The binder covers one end of its target, where a helix, nearby loops and the glycine-rich C-terminal tail meet. This surface is largely greasy and proline-lined, with open backbone and some charged residues. The target is a MoaD/ThiS family protein from Pseudomonadota; the binder is an antibody Fv, with one heavy and one light variable domain.

No binding has been measured here: structures and outcomes alike are computed.

Target: MKIKIKLFGNCKDIFHAPVLQINFAKGAKVKNIRNKLIEIIEKKYSSNKAYKDLIKKSAFCSEHDEIVNDTYVLNKDKMISIIPPIGGG
Starting design: VH: EVQLQESGPSLVKPSQTLSLTCSVTGDSITSGYRNWIRKFPGNKLEYMGYIFPNGNTFYNPSLESRISITRDTSKNQYYLQLNSVTTEDTATYFCARLDYRRNGLYWGQGTTLTVSS VL: QAVVTQESALTTSPGETVTLTCRSSTGAVTTGNYANWVQEKPDHLFTGLIGGTSNRAPGVPARFSGSLIGDKAALTITGAQTEDEAIYFCALAQDNLLVFGGGTKLTVL

Structure prediction before any mutation:
């Protein structure tokens, strides 16, 4: 399933984009999104600790404007937003 | 339209706890960063802290031992508690929203609180 | 900790262009500091003008613009008006908090 990840705040600076588009297995959860973003940081940004900490502390918002936790299942969701703490990390 | 309104006592005695309420209309308190800011006599602003959309809190280190920010999403209100106040806590207190889309501040009207015997 | 520094006072005239600056003791101001500009008018009337360095708030006149100039955040008023006489604060995001400057008193004569 293809998910658009809308990036806010310093997340845009880390990934050099306002939106990422990533494929996930059916039944994926928000935790899978968080882990994938951390994996990208480990592979492409020399495992930058501040970047990983920012992603770990960030909140996720569904396309229905609800804050969701890591156990949230992406059923028919096409988009999810990541919202970092003020100033990042 | 979006409105933020501070309420609470205007006078608190030293060593007591200051408690303020921010009532929000026209917007959900989970839709942004919900801040407390104060202005001292002499025109100095101090950022006190905020409650994050997921309910986590972040505090100014100078206040960390005395401050608590909480919320009630069913009432669309969030709260400031500052323990063990002194006359140096006399200020005008503001609630404010920092918008995570545009990163701009929306301010309440302010409430003046005096700490005096 | 970080100190955010602004001019204490500036004077301009109606129709003039004036630029207020905001610097950080920790280094150059970047877009990652999400510079905010706030106007204070009498009786504690605070209005957010600019967020995220350059994003004008809804309803704020187009004569107000935000930018980075060198190592500083800047608020530019193009064609100042007498009602722009106010105190202007900047705030920079650092370490999961905002840090306010000391404010600039703008006089329009």
């Amino acid at each position: 399933m293809k998910i658009k990840i809308k990036l806010f705040g310093n997340c845009k600076d880390i990934f050099h984009a306002p939106v990422l588009q990533i494929n996930f297995a059916k039944g994926a959860k928000v935790k899978n999104i968080r882990n994938k973003l951390i994996e990208i940081i480990e592979k492409k940004y020399s495992s930058n600790k501040a970047y990983k900490d920012l992603i770990k502390k960030s909140a996720f918002c569904s396309e229905h404007d609800e804050i969701v936790n890591d156990t949230y299942v992406l059923n028919k969701d096409k988009m999810i937003s990541i919202i970092p703490p003020i100033g990042g990390g | 339209e979006v409105q933020l309104q501070e309420s609470g006592p205007s006078l608190v005695k030293p060593s007591q706890t200051l408690s303020l309420t921010c009532s929000v209309t026209g917007d959900s308190i989970t839709s942004g960063y919900r801040n407390w800011i104060r202005k001292f006599p002499g025109n100095k602003l101090e950022y006190m802290g905020y409650i994050f959309p997921n309910g986590n809190t972040f505090y100014n280190p100078s206040l960390e031992s005395r401050i608590s920010i909480t919320r009630d999403t069913s009432k669309n209100q969030y709260y400031l508690q500052l323990n063990s106040v002194t006359t140096e806590d006399t200020a005008t207190y503001f609630c404010a929203r920092l918008d995570y889309r545009r990163n701009g501040l929306y301010w309440g009207q302010g409430t003046t609180l005096t700490v005096s015997s | 900790q970080a100190v955010v520094t602004q001019e204490s006072a500036l004077t301009t005239s109606p129709g003039e262009t004036v630029t207020l600056t905001c610097r950080s003791s920790t280094g150059a101001v970047t877009t990652g500091n999400y510079a905010n500009w706030v106007q204070e008018k009498p009786d504690h009337l605070f209005t957010g003008l600019i967020g995220g360095t350059s994003n004008r708030a809804p309803g704020v006149p187009a004569r107000f613009s935000g930018s980075l100039i060198g190592d500083k955040a800047a608020l530019t008023i193009t064609g100042a008006q007498t009602e722009d006489e106010a105190i202007y604060f900047c705030a920079l995001a650092q370490d999961n908090l905002l840090v306010f400057g000391g404010g600039t008193k703008l006089t329009v004569l």

Residues are numbered sequentially along each chain. At the start, heavy Tyr33 and Tyr50 hydrogen-bond to the backbone of target Pro84 and Ile86, heavy Phe52 and Tyr100 pack on greasy target residues, and light Tyr34 and Asn96 hold target loop backbone. Every design modifies the incumbent, the best design so far, and is compared with it.

## Design 1: heavy 33, light 34

The substitutions are heavy Tyr33 to Glu and light Tyr34 to Leu. Heavy Tyr33 hydrogen-bonds to the backbone of target Pro84 and packs on Pro85 and Ile86. Light Tyr34 hydrogen-bonds to the backbone of target Gly9 and Asn10.

Binding to the target after both substitutions: sharply reduced, tentatively, by prediction. The model offers no pose worth trusting, so new contacts can't be read. Perhaps glutamate's charge suits this greasy patch poorly. The incumbent stays.

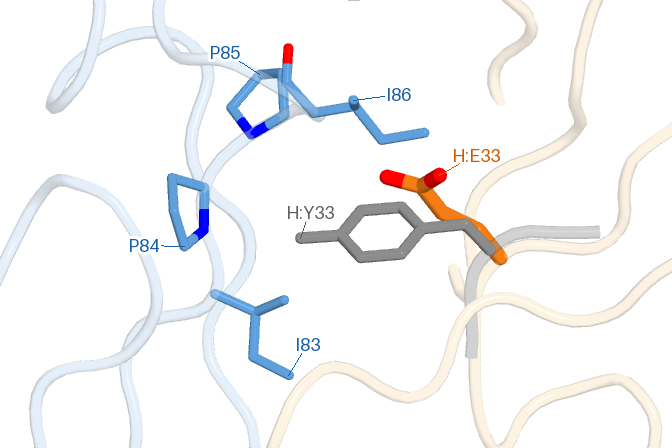
Heavy Tyr33 to Glu, old side chain gray and new one orange, laid onto the earlier pose beside target Ile83, Pro84, Pro85 and Ile86 in blue. In every panel, a dashed line is a polar contact in that particular model; the text follows the consensus of the predictions, so the two can differ.

## Design 2: heavy 33 and 100

The substitutions are heavy Tyr33 to Arg and Tyr100 to Trp. Tyr33 has the contacts just described; Tyr100 packs on target Phe8 and Ile83.

The pair is likely, relative to the running best, strongly detrimental to binding the target, as modelled. Again no reliable pose emerges. Arginine may be another poor charge at 33, but tryptophan's extra bulk could matter too. The incumbent stays.

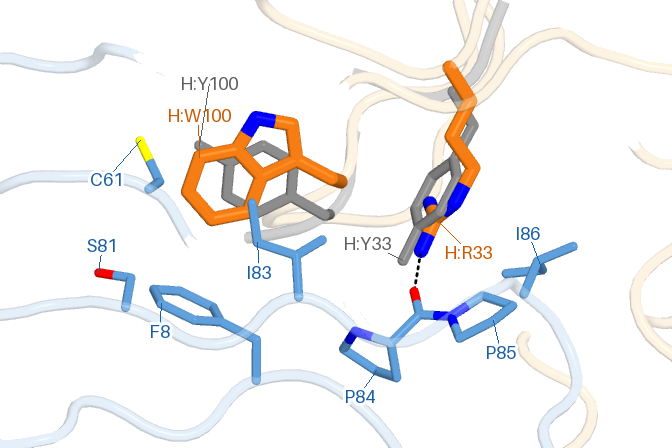
Heavy Tyr33 to Arg and Tyr100 to Trp, near target Phe8, Ile83, Pro84, Pro85 and Ile86.

## Design 3: heavy 33 and 50

The substitutions are heavy Tyr33 to Phe and Tyr50 to His. Both tyrosines hydrogen-bond to target backbone, Tyr33 at Pro84 and Tyr50 at Ile86, where Tyr50 also packs.

The variant behaves, in prediction, as a badly compromised binder, and its placement on the target is uncertain. Phenylalanine keeps the ring but lacks the hydroxyl, so losing the Pro84 hydrogen bond may contribute. The histidine's share is unknown. The incumbent stays.

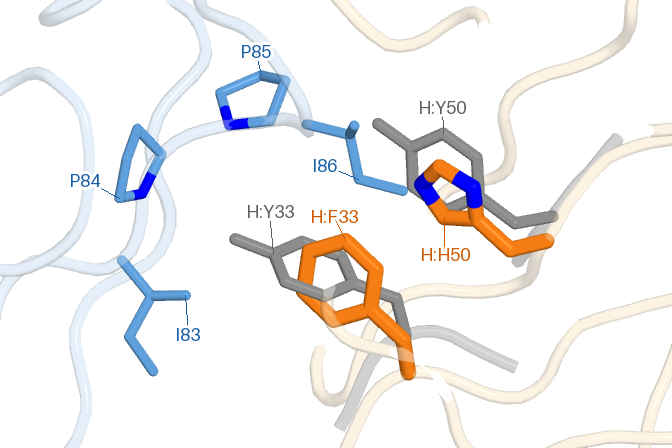
Heavy Tyr33 to Phe and Tyr50 to His, laid onto the earlier pose by target Ile83, Pro84, Pro85 and Ile86.

## Design 4: heavy 31 and 52

The substitutions are heavy Ser31 to Arg and Phe52 to Leu. Ser31 has no steady target contact; Phe52 packs on target Ser58, Ala59, Ile83, Pro84 and Pro85.

Binding to the target after both substitutions: improved, tentatively, by prediction. Leu52 itself keeps only Pro85, and Arg31 makes slight contact with target Asp65. Nearby, heavy Tyr33 and Pro53 now pack on target Ile83, and Asn54 hydrogen-bonds to the backbone of Ser58. The smaller leucine may give these neighbors room. Both substitutions carry forward.

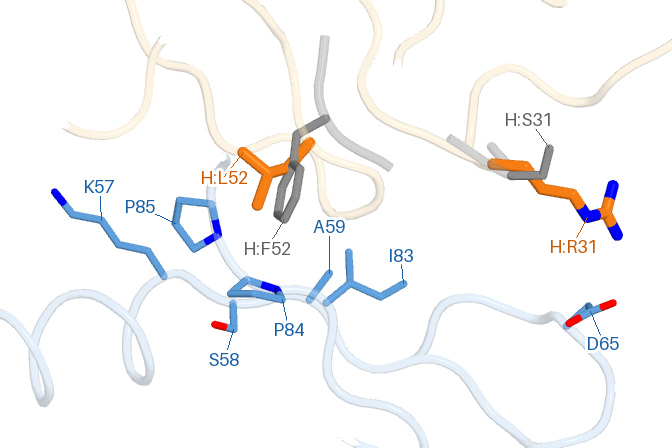
Heavy Ser31 to Arg and Phe52 to Leu, near target Ser58, Ala59, Asp65, Ile83, Pro84 and Pro85.

## Design 5: heavy 53 and 54, light 96

The substitutions are heavy Pro53 to Arg, heavy Asn54 to Phe and light Asn96 to Tyr. Pro53 packs on target Ile67 and Ile83. Asn54 hydrogen-bonds to the backbone of target Lys57 and Ser58 and packs on Ala59. Light Asn96 packs on target Pro85 and pairs backbone to backbone with Ile86.

The trio is likely, relative to the running best, strongly detrimental to binding the target, as computed. No dependable pose results. Phenylalanine can't replace Asn54's side-chain hydrogen bonds, one possible cause among three. The incumbent stays.

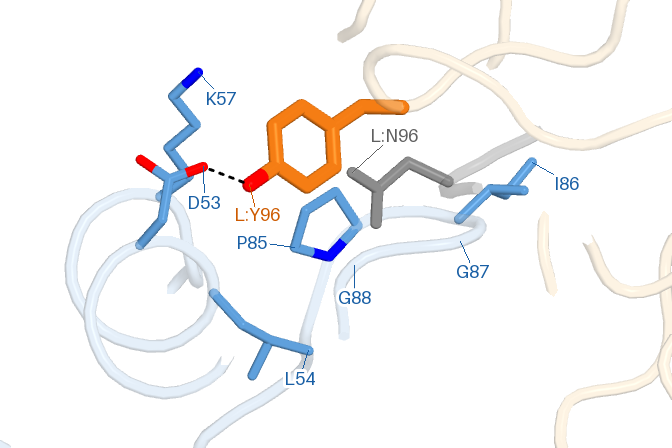
Light Asn96 to Tyr, near target Asp53, Leu54, Lys57, Pro85 and Ile86.

## Design 6: heavy 54 and 100

The substitutions are heavy Asn54 to Leu and Tyr100 to Glu. Asn54 holds the backbone of target Lys57 and Ser58; Tyr100 packs on target Phe8 and Ile83.

The variant behaves, in prediction, as a badly compromised binder. The interface can't be modelled with confidence. Glutamate's charge probably fits poorly against Phe8 and Ile83, though the leucine may share the blame. The incumbent stays.

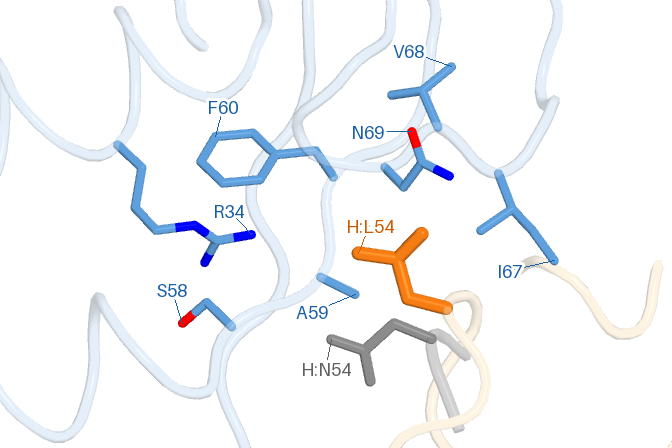
Heavy Asn54 to Leu, near target Ser58, Ala59 and Ile67.

## Design 7: heavy 54, light 93

The substitutions are heavy Asn54 to Leu and light Ala93 to Gly. Asn54 keeps its role from the previous design; Ala93 only grazes target Ile86, Gly87 and Gly88.

Binding to the target after both substitutions: sharply reduced, tentatively, by prediction. Leu54 still packs on target Ala59 but makes no hydrogen bonds, and heavy Pro53 loses Ile83. Gly93 touches the tail as lightly as before. Leucine's lack of polar groups is a likely reason. The incumbent stays.

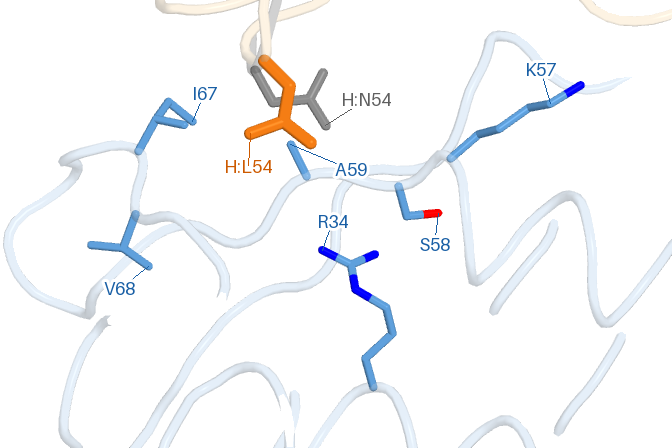
Heavy Asn54 to Leu, near target Lys57, Ser58, Ala59 and Ile67.

## Design 8: heavy 31 and 54, light 97

The substitutions are heavy Arg31 to His, heavy Asn54 to Leu and light Leu97 to Phe. Arg31 lightly touches target Asp65, Asn54 is as before, and Leu97 brushes target Ile86.

The trio is likely, relative to the running best, strongly detrimental to binding the target, as modelled. His31 gains a hydrogen bond to the backbone of Asp65, while Phe97 adds nothing steady. Leu54 keeps Ala59 without the hydrogen bonds, and light Asn96 loses Pro85. The missing polar contacts at 54 may outweigh the gain at 31. The incumbent stays.

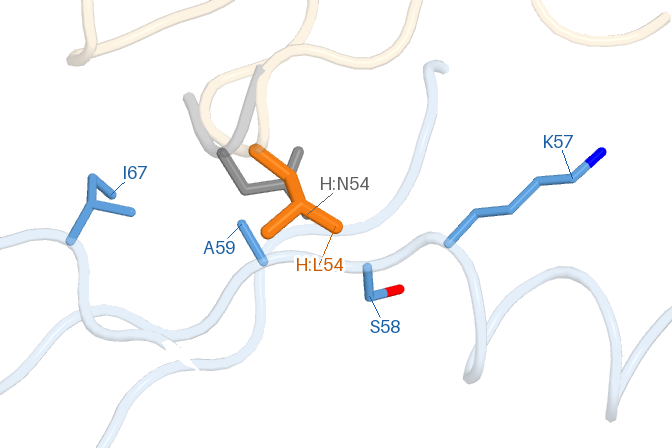
Heavy Asn54 to Leu, near target Lys57, Ser58, Ala59 and Ile67.

## Design 9: heavy 57, light 96

The substitutions are heavy Thr57 to Pro and light Asn96 to Tyr. Thr57 has no steady target contact; Asn96 packs on target Pro85 and pairs its backbone with Ile86.

The variant behaves, in prediction, as an improved binder. Tyr96 hydrogen-bonds to target Asp53, packs on Lys57, Pro85 and Gly88, and keeps the backbone pairing. Pro57 touches nothing steadily. Heavy Asn54 loses its backbone hydrogen bonds, so the gain has a cost. Tyrosine's ring and hydroxyl plausibly help. Both substitutions carry forward.

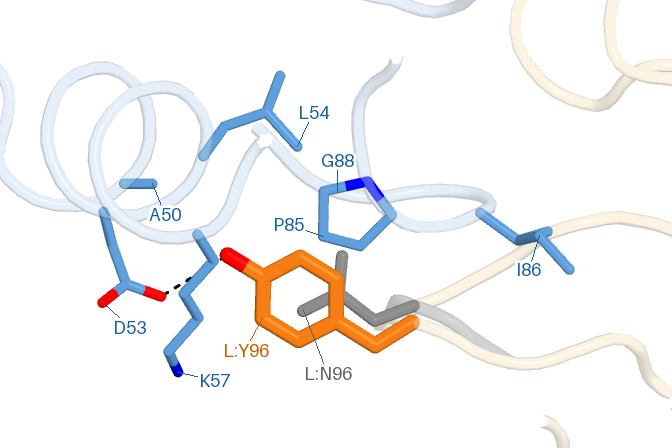
Light Asn96 to Tyr, near target Asp53, Lys57, Pro85, Ile86 and Gly88.

## Design 10: heavy 100 and 101, light 97

The substitutions are heavy Tyr100 to Asn, heavy Arg101 to Ile and light Leu97 to Pro. Tyr100 packs on target Phe8 and Ile83; Arg101 packs on Phe8 and forms a salt bridge with target Asp65. Leu97 grazes Ile86.

Binding to the target after all three substitutions: sharply reduced, tentatively, by prediction. No trustworthy pose remains. Isoleucine can't form the salt bridge, a likely but unisolated cause. The incumbent stays.

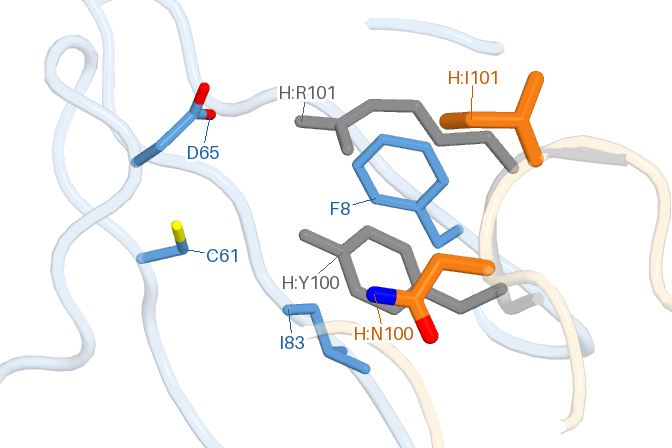
Heavy Tyr100 to Asn and Arg101 to Ile, laid onto the earlier pose by target Phe8, Asp65 and Ile83.

## Design 11: heavy 53, light 96

The substitutions are heavy Pro53 to Leu and light Tyr96 back to Asn. Pro53 packs on target Ile67 and Ile83; Tyr96 has the contacts it gained above.

The pair is likely, relative to the running best, detrimental to binding the target, as computed. Leu53 keeps both contacts, whereas Asn96 retains only its backbone pairing with Ile86. Losing the aromatic ring is the likelier reason. The incumbent stays.

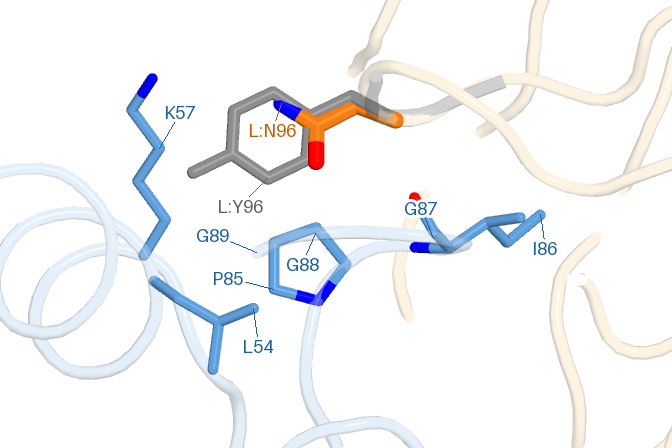
Light Tyr96 to Asn, near target Lys57, Pro85, Ile86 and Gly88.

## Design 12: light 94 and 98

The substitutions are light Gln94 to Ser and Leu98 to Thr. Gln94 only brushes target Gly87; Leu98 packs on target Ile86.

The variant behaves, in prediction, as a compromised binder. Ser94 is no closer than Gln94, and Thr98 merely skims Ile86. Threonine is smaller and more polar than leucine, which may weaken that greasy contact. The incumbent stays.

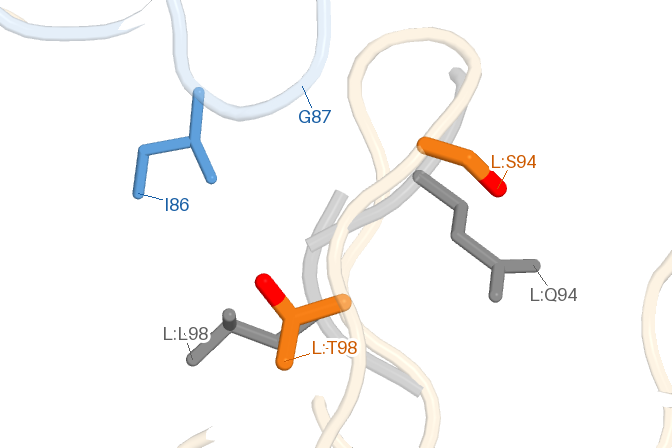
Light Gln94 to Ser and Leu98 to Thr, near target Ile86 and Gly87.

## Design 13: heavy 98, light 98

The substitutions are heavy Leu98 to Ile and light Leu98 to Pro. Both leucines pack on target Ile86.

Binding to the target after both substitutions: reduced, tentatively, by prediction. Heavy Ile98 hardly reaches Ile86, while light Pro98 still packs there. Light Tyr34 loses its hydrogen bond to Gly9, and light Asp95 its backbone pairing with Gly87. Isoleucine is as greasy as leucine, so shape may matter at heavy 98. The incumbent stays.

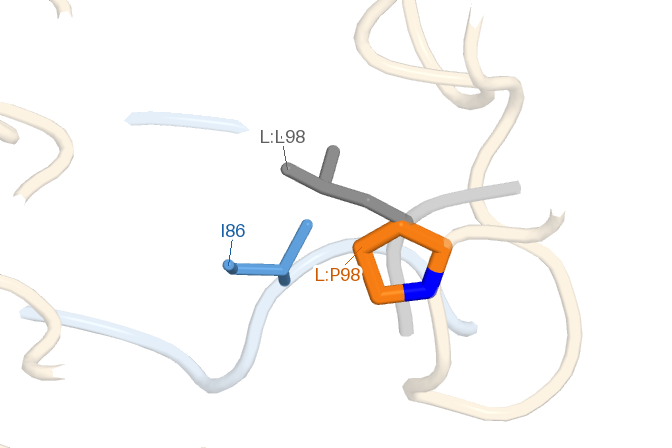
Light Leu98 to Pro, near target Ile86.

## Design 14: heavy 56 and 102, light 97

The substitutions are heavy Asn56 to Gln, heavy Arg102 to Thr and light Leu97 to Arg. The two heavy residues have no steady target contact; Leu97 grazes target Ile86.

The trio is likely, relative to the running best, beneficial for binding the target, as modelled. Arg97 now pairs its backbone with Ile86, and light Tyr96 adds a backbone pairing with Gly87. Gln56 lightly meets Lys57; Thr102 stays clear. Arg97's steady contact is through backbone, so its charge doesn't explain the gain. All three substitutions carry forward.

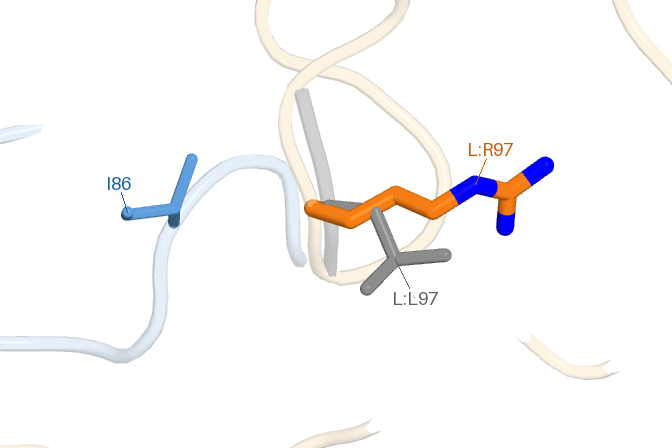
Light Leu97 to Arg, near target Ile86.

## Design 15: heavy 33, 100 and 101

The substitutions are heavy Tyr33 to Leu, Tyr100 to Arg and Arg101 to Tyr. Tyr33 packs on target Ile83 and Ile86 and hydrogen-bonds to the backbone of Pro84. Tyr100 packs on Phe8 and Ile83; Arg101 packs on Phe8 and pairs with Asp65.

The variant behaves, in prediction, as a compromised binder. Arg100 takes over the salt bridge and keeps its packing, and Tyr101 keeps Phe8. Leu33, however, retains only Ile86. Leucine can't supply tyrosine's hydrogen bond, a plausible part of the loss. The incumbent stays.

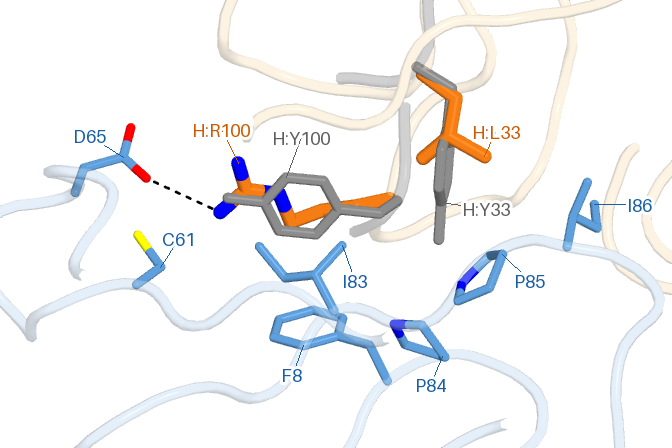
Heavy Tyr33 to Leu and Tyr100 to Arg, near target Phe8, Asp65, Ile83, Pro84 and Ile86.

## Design 16: heavy 100, light 94

The substitutions are heavy Tyr100 to Met and light Gln94 to Val. Tyr100 packs on target Phe8 and Ile83; Gln94 skims Gly87.

Binding to the target after both substitutions: reduced, tentatively, by prediction. Met100 and Val94 keep the same contacts, so the local picture doesn't explain the drop. Elsewhere, heavy Arg101 loses its salt bridge with Asp65 and light Tyr96 its backbone pairing with Ile86. The incumbent stays.

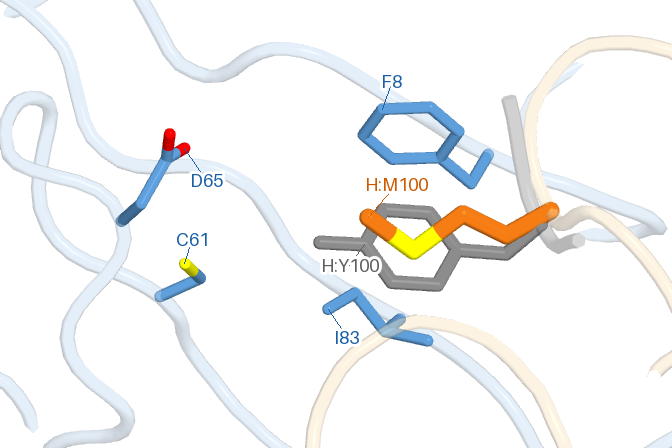
Heavy Tyr100 to Met, near target Phe8, Asp65 and Ile83.

## Design 17: heavy 31, light 96

The substitutions are heavy Arg31 to Tyr and light Tyr96 to Lys. Arg31 now forms a salt bridge with target Asp65. Tyr96 hydrogen-bonds to Asp53 and the backbone of Leu54, packs on Lys57, Pro85 and Gly88, and pairs its backbone with Ile86 and Gly87.

The pair is likely, relative to the running best, neutral for binding the target, as computed. Yet Tyr31 has no steady contact, and Lys96 keeps only the Gly87 pairing. Heavy Gln56 gains a hydrogen bond to the backbone of Lys57, but the contacts don't account for the parity. The incumbent stays.

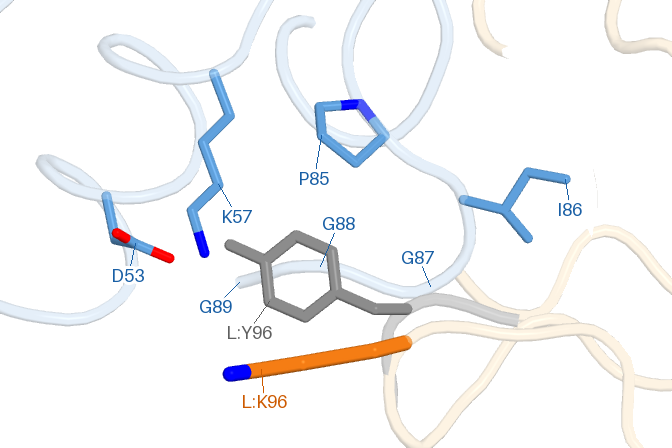
Light Tyr96 to Lys, near target Asp53, Lys57, Pro85, Ile86 and Gly87.

## Design 18: heavy 54 and 100

The substitutions are heavy Asn54 to Leu and Tyr100 to Ile. Asn54 now only packs on target Ala59; Tyr100 packs on Phe8 and Ile83.

The variant behaves, in prediction, as a badly compromised binder. Leu54 adds Ile67 and Ile100 keeps both old contacts, but heavy Leu52 loses Ser58 and Ala59, and Arg101 its salt bridge. Ile100 lacks an aromatic ring, which may matter, though the pair can't be separated. The incumbent stays.

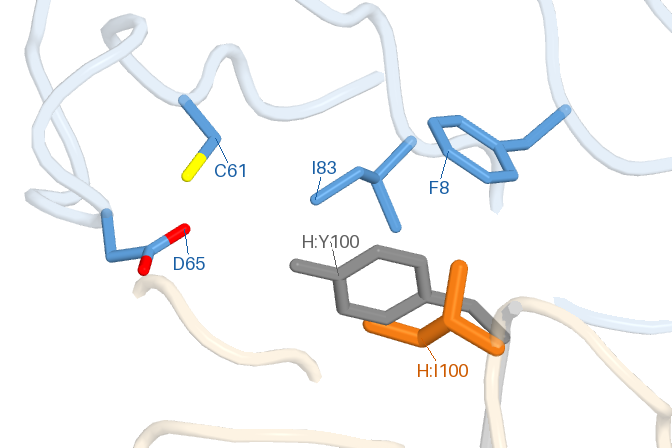
Heavy Tyr100 to Ile, near target Phe8, Asp65 and Ile83.

## The overall best

The best design is the fourteenth, predicted to bind far better than the start. It carries heavy Ser31 to Arg, Phe52 to Leu, Asn56 to Gln, Thr57 to Pro and Arg102 to Thr, with light Asn96 to Tyr and Leu97 to Arg.

Final design: VH: EVQLQESGPSLVKPSQTLSLTCSVTGDSITRGYRNWIRKFPGNKLEYMGYILPNGQPFYNPSLESRISITRDTSKNQYYLQLNSVTTEDTATYFCARLDYRTNGLYWGQGTTLTVSS VL: QAVVTQESALTTSPGETVTLTCRSSTGAVTTGNYANWVQEKPDHLFTGLIGGTSNRAPGVPARFSGSLIGDKAALTITGAQTEDEAIYFCALAQDYRLVFGGGTKLTVL

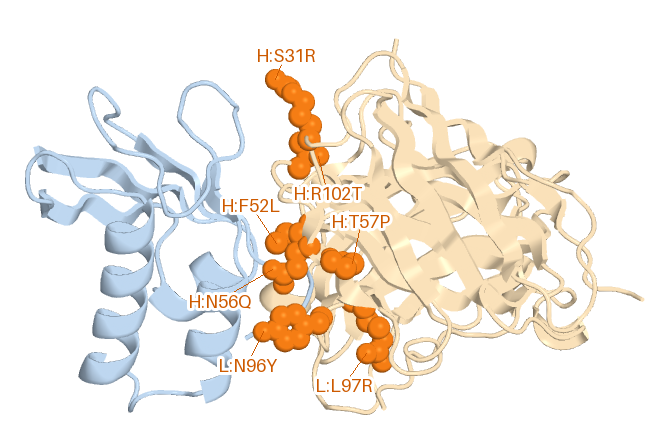
The whole final complex, target pale blue and binder pale orange, with side chains that differ from the start as orange spheres.

## What this target wants from a binder

The predictions favor tyrosine at heavy 33, joining a ring to a hydrogen bond with the backbone of target Pro84; Glu, Arg, Phe and Leu all fare worse, always alongside other changes. Heavy Tyr100, against target Phe8 and Ile83, is similarly hard to replace, even where packing survives. Heavy 54 favors asparagine over leucine or phenylalanine, though no variant isolates it.

Positive charge near target Asp65 looks useful, particularly at heavy 101. At heavy 31 it is less clearly required, since Tyr31 appears in a variant predicted to be equivalent. Leucine at heavy 52 and tyrosine at light 96 belong to improved designs, but Lys96 in that same equivalent variant warns against treating the ring as essential.

Around target Ile86, the predictions favor leucine at heavy 98 and light 98, plus backbone pairing from the light chain. What to avoid is charge at heavy 33, greasy replacements at heavy 54, and judging a substitution by its own contacts alone: several keep theirs while the predicted binding falls.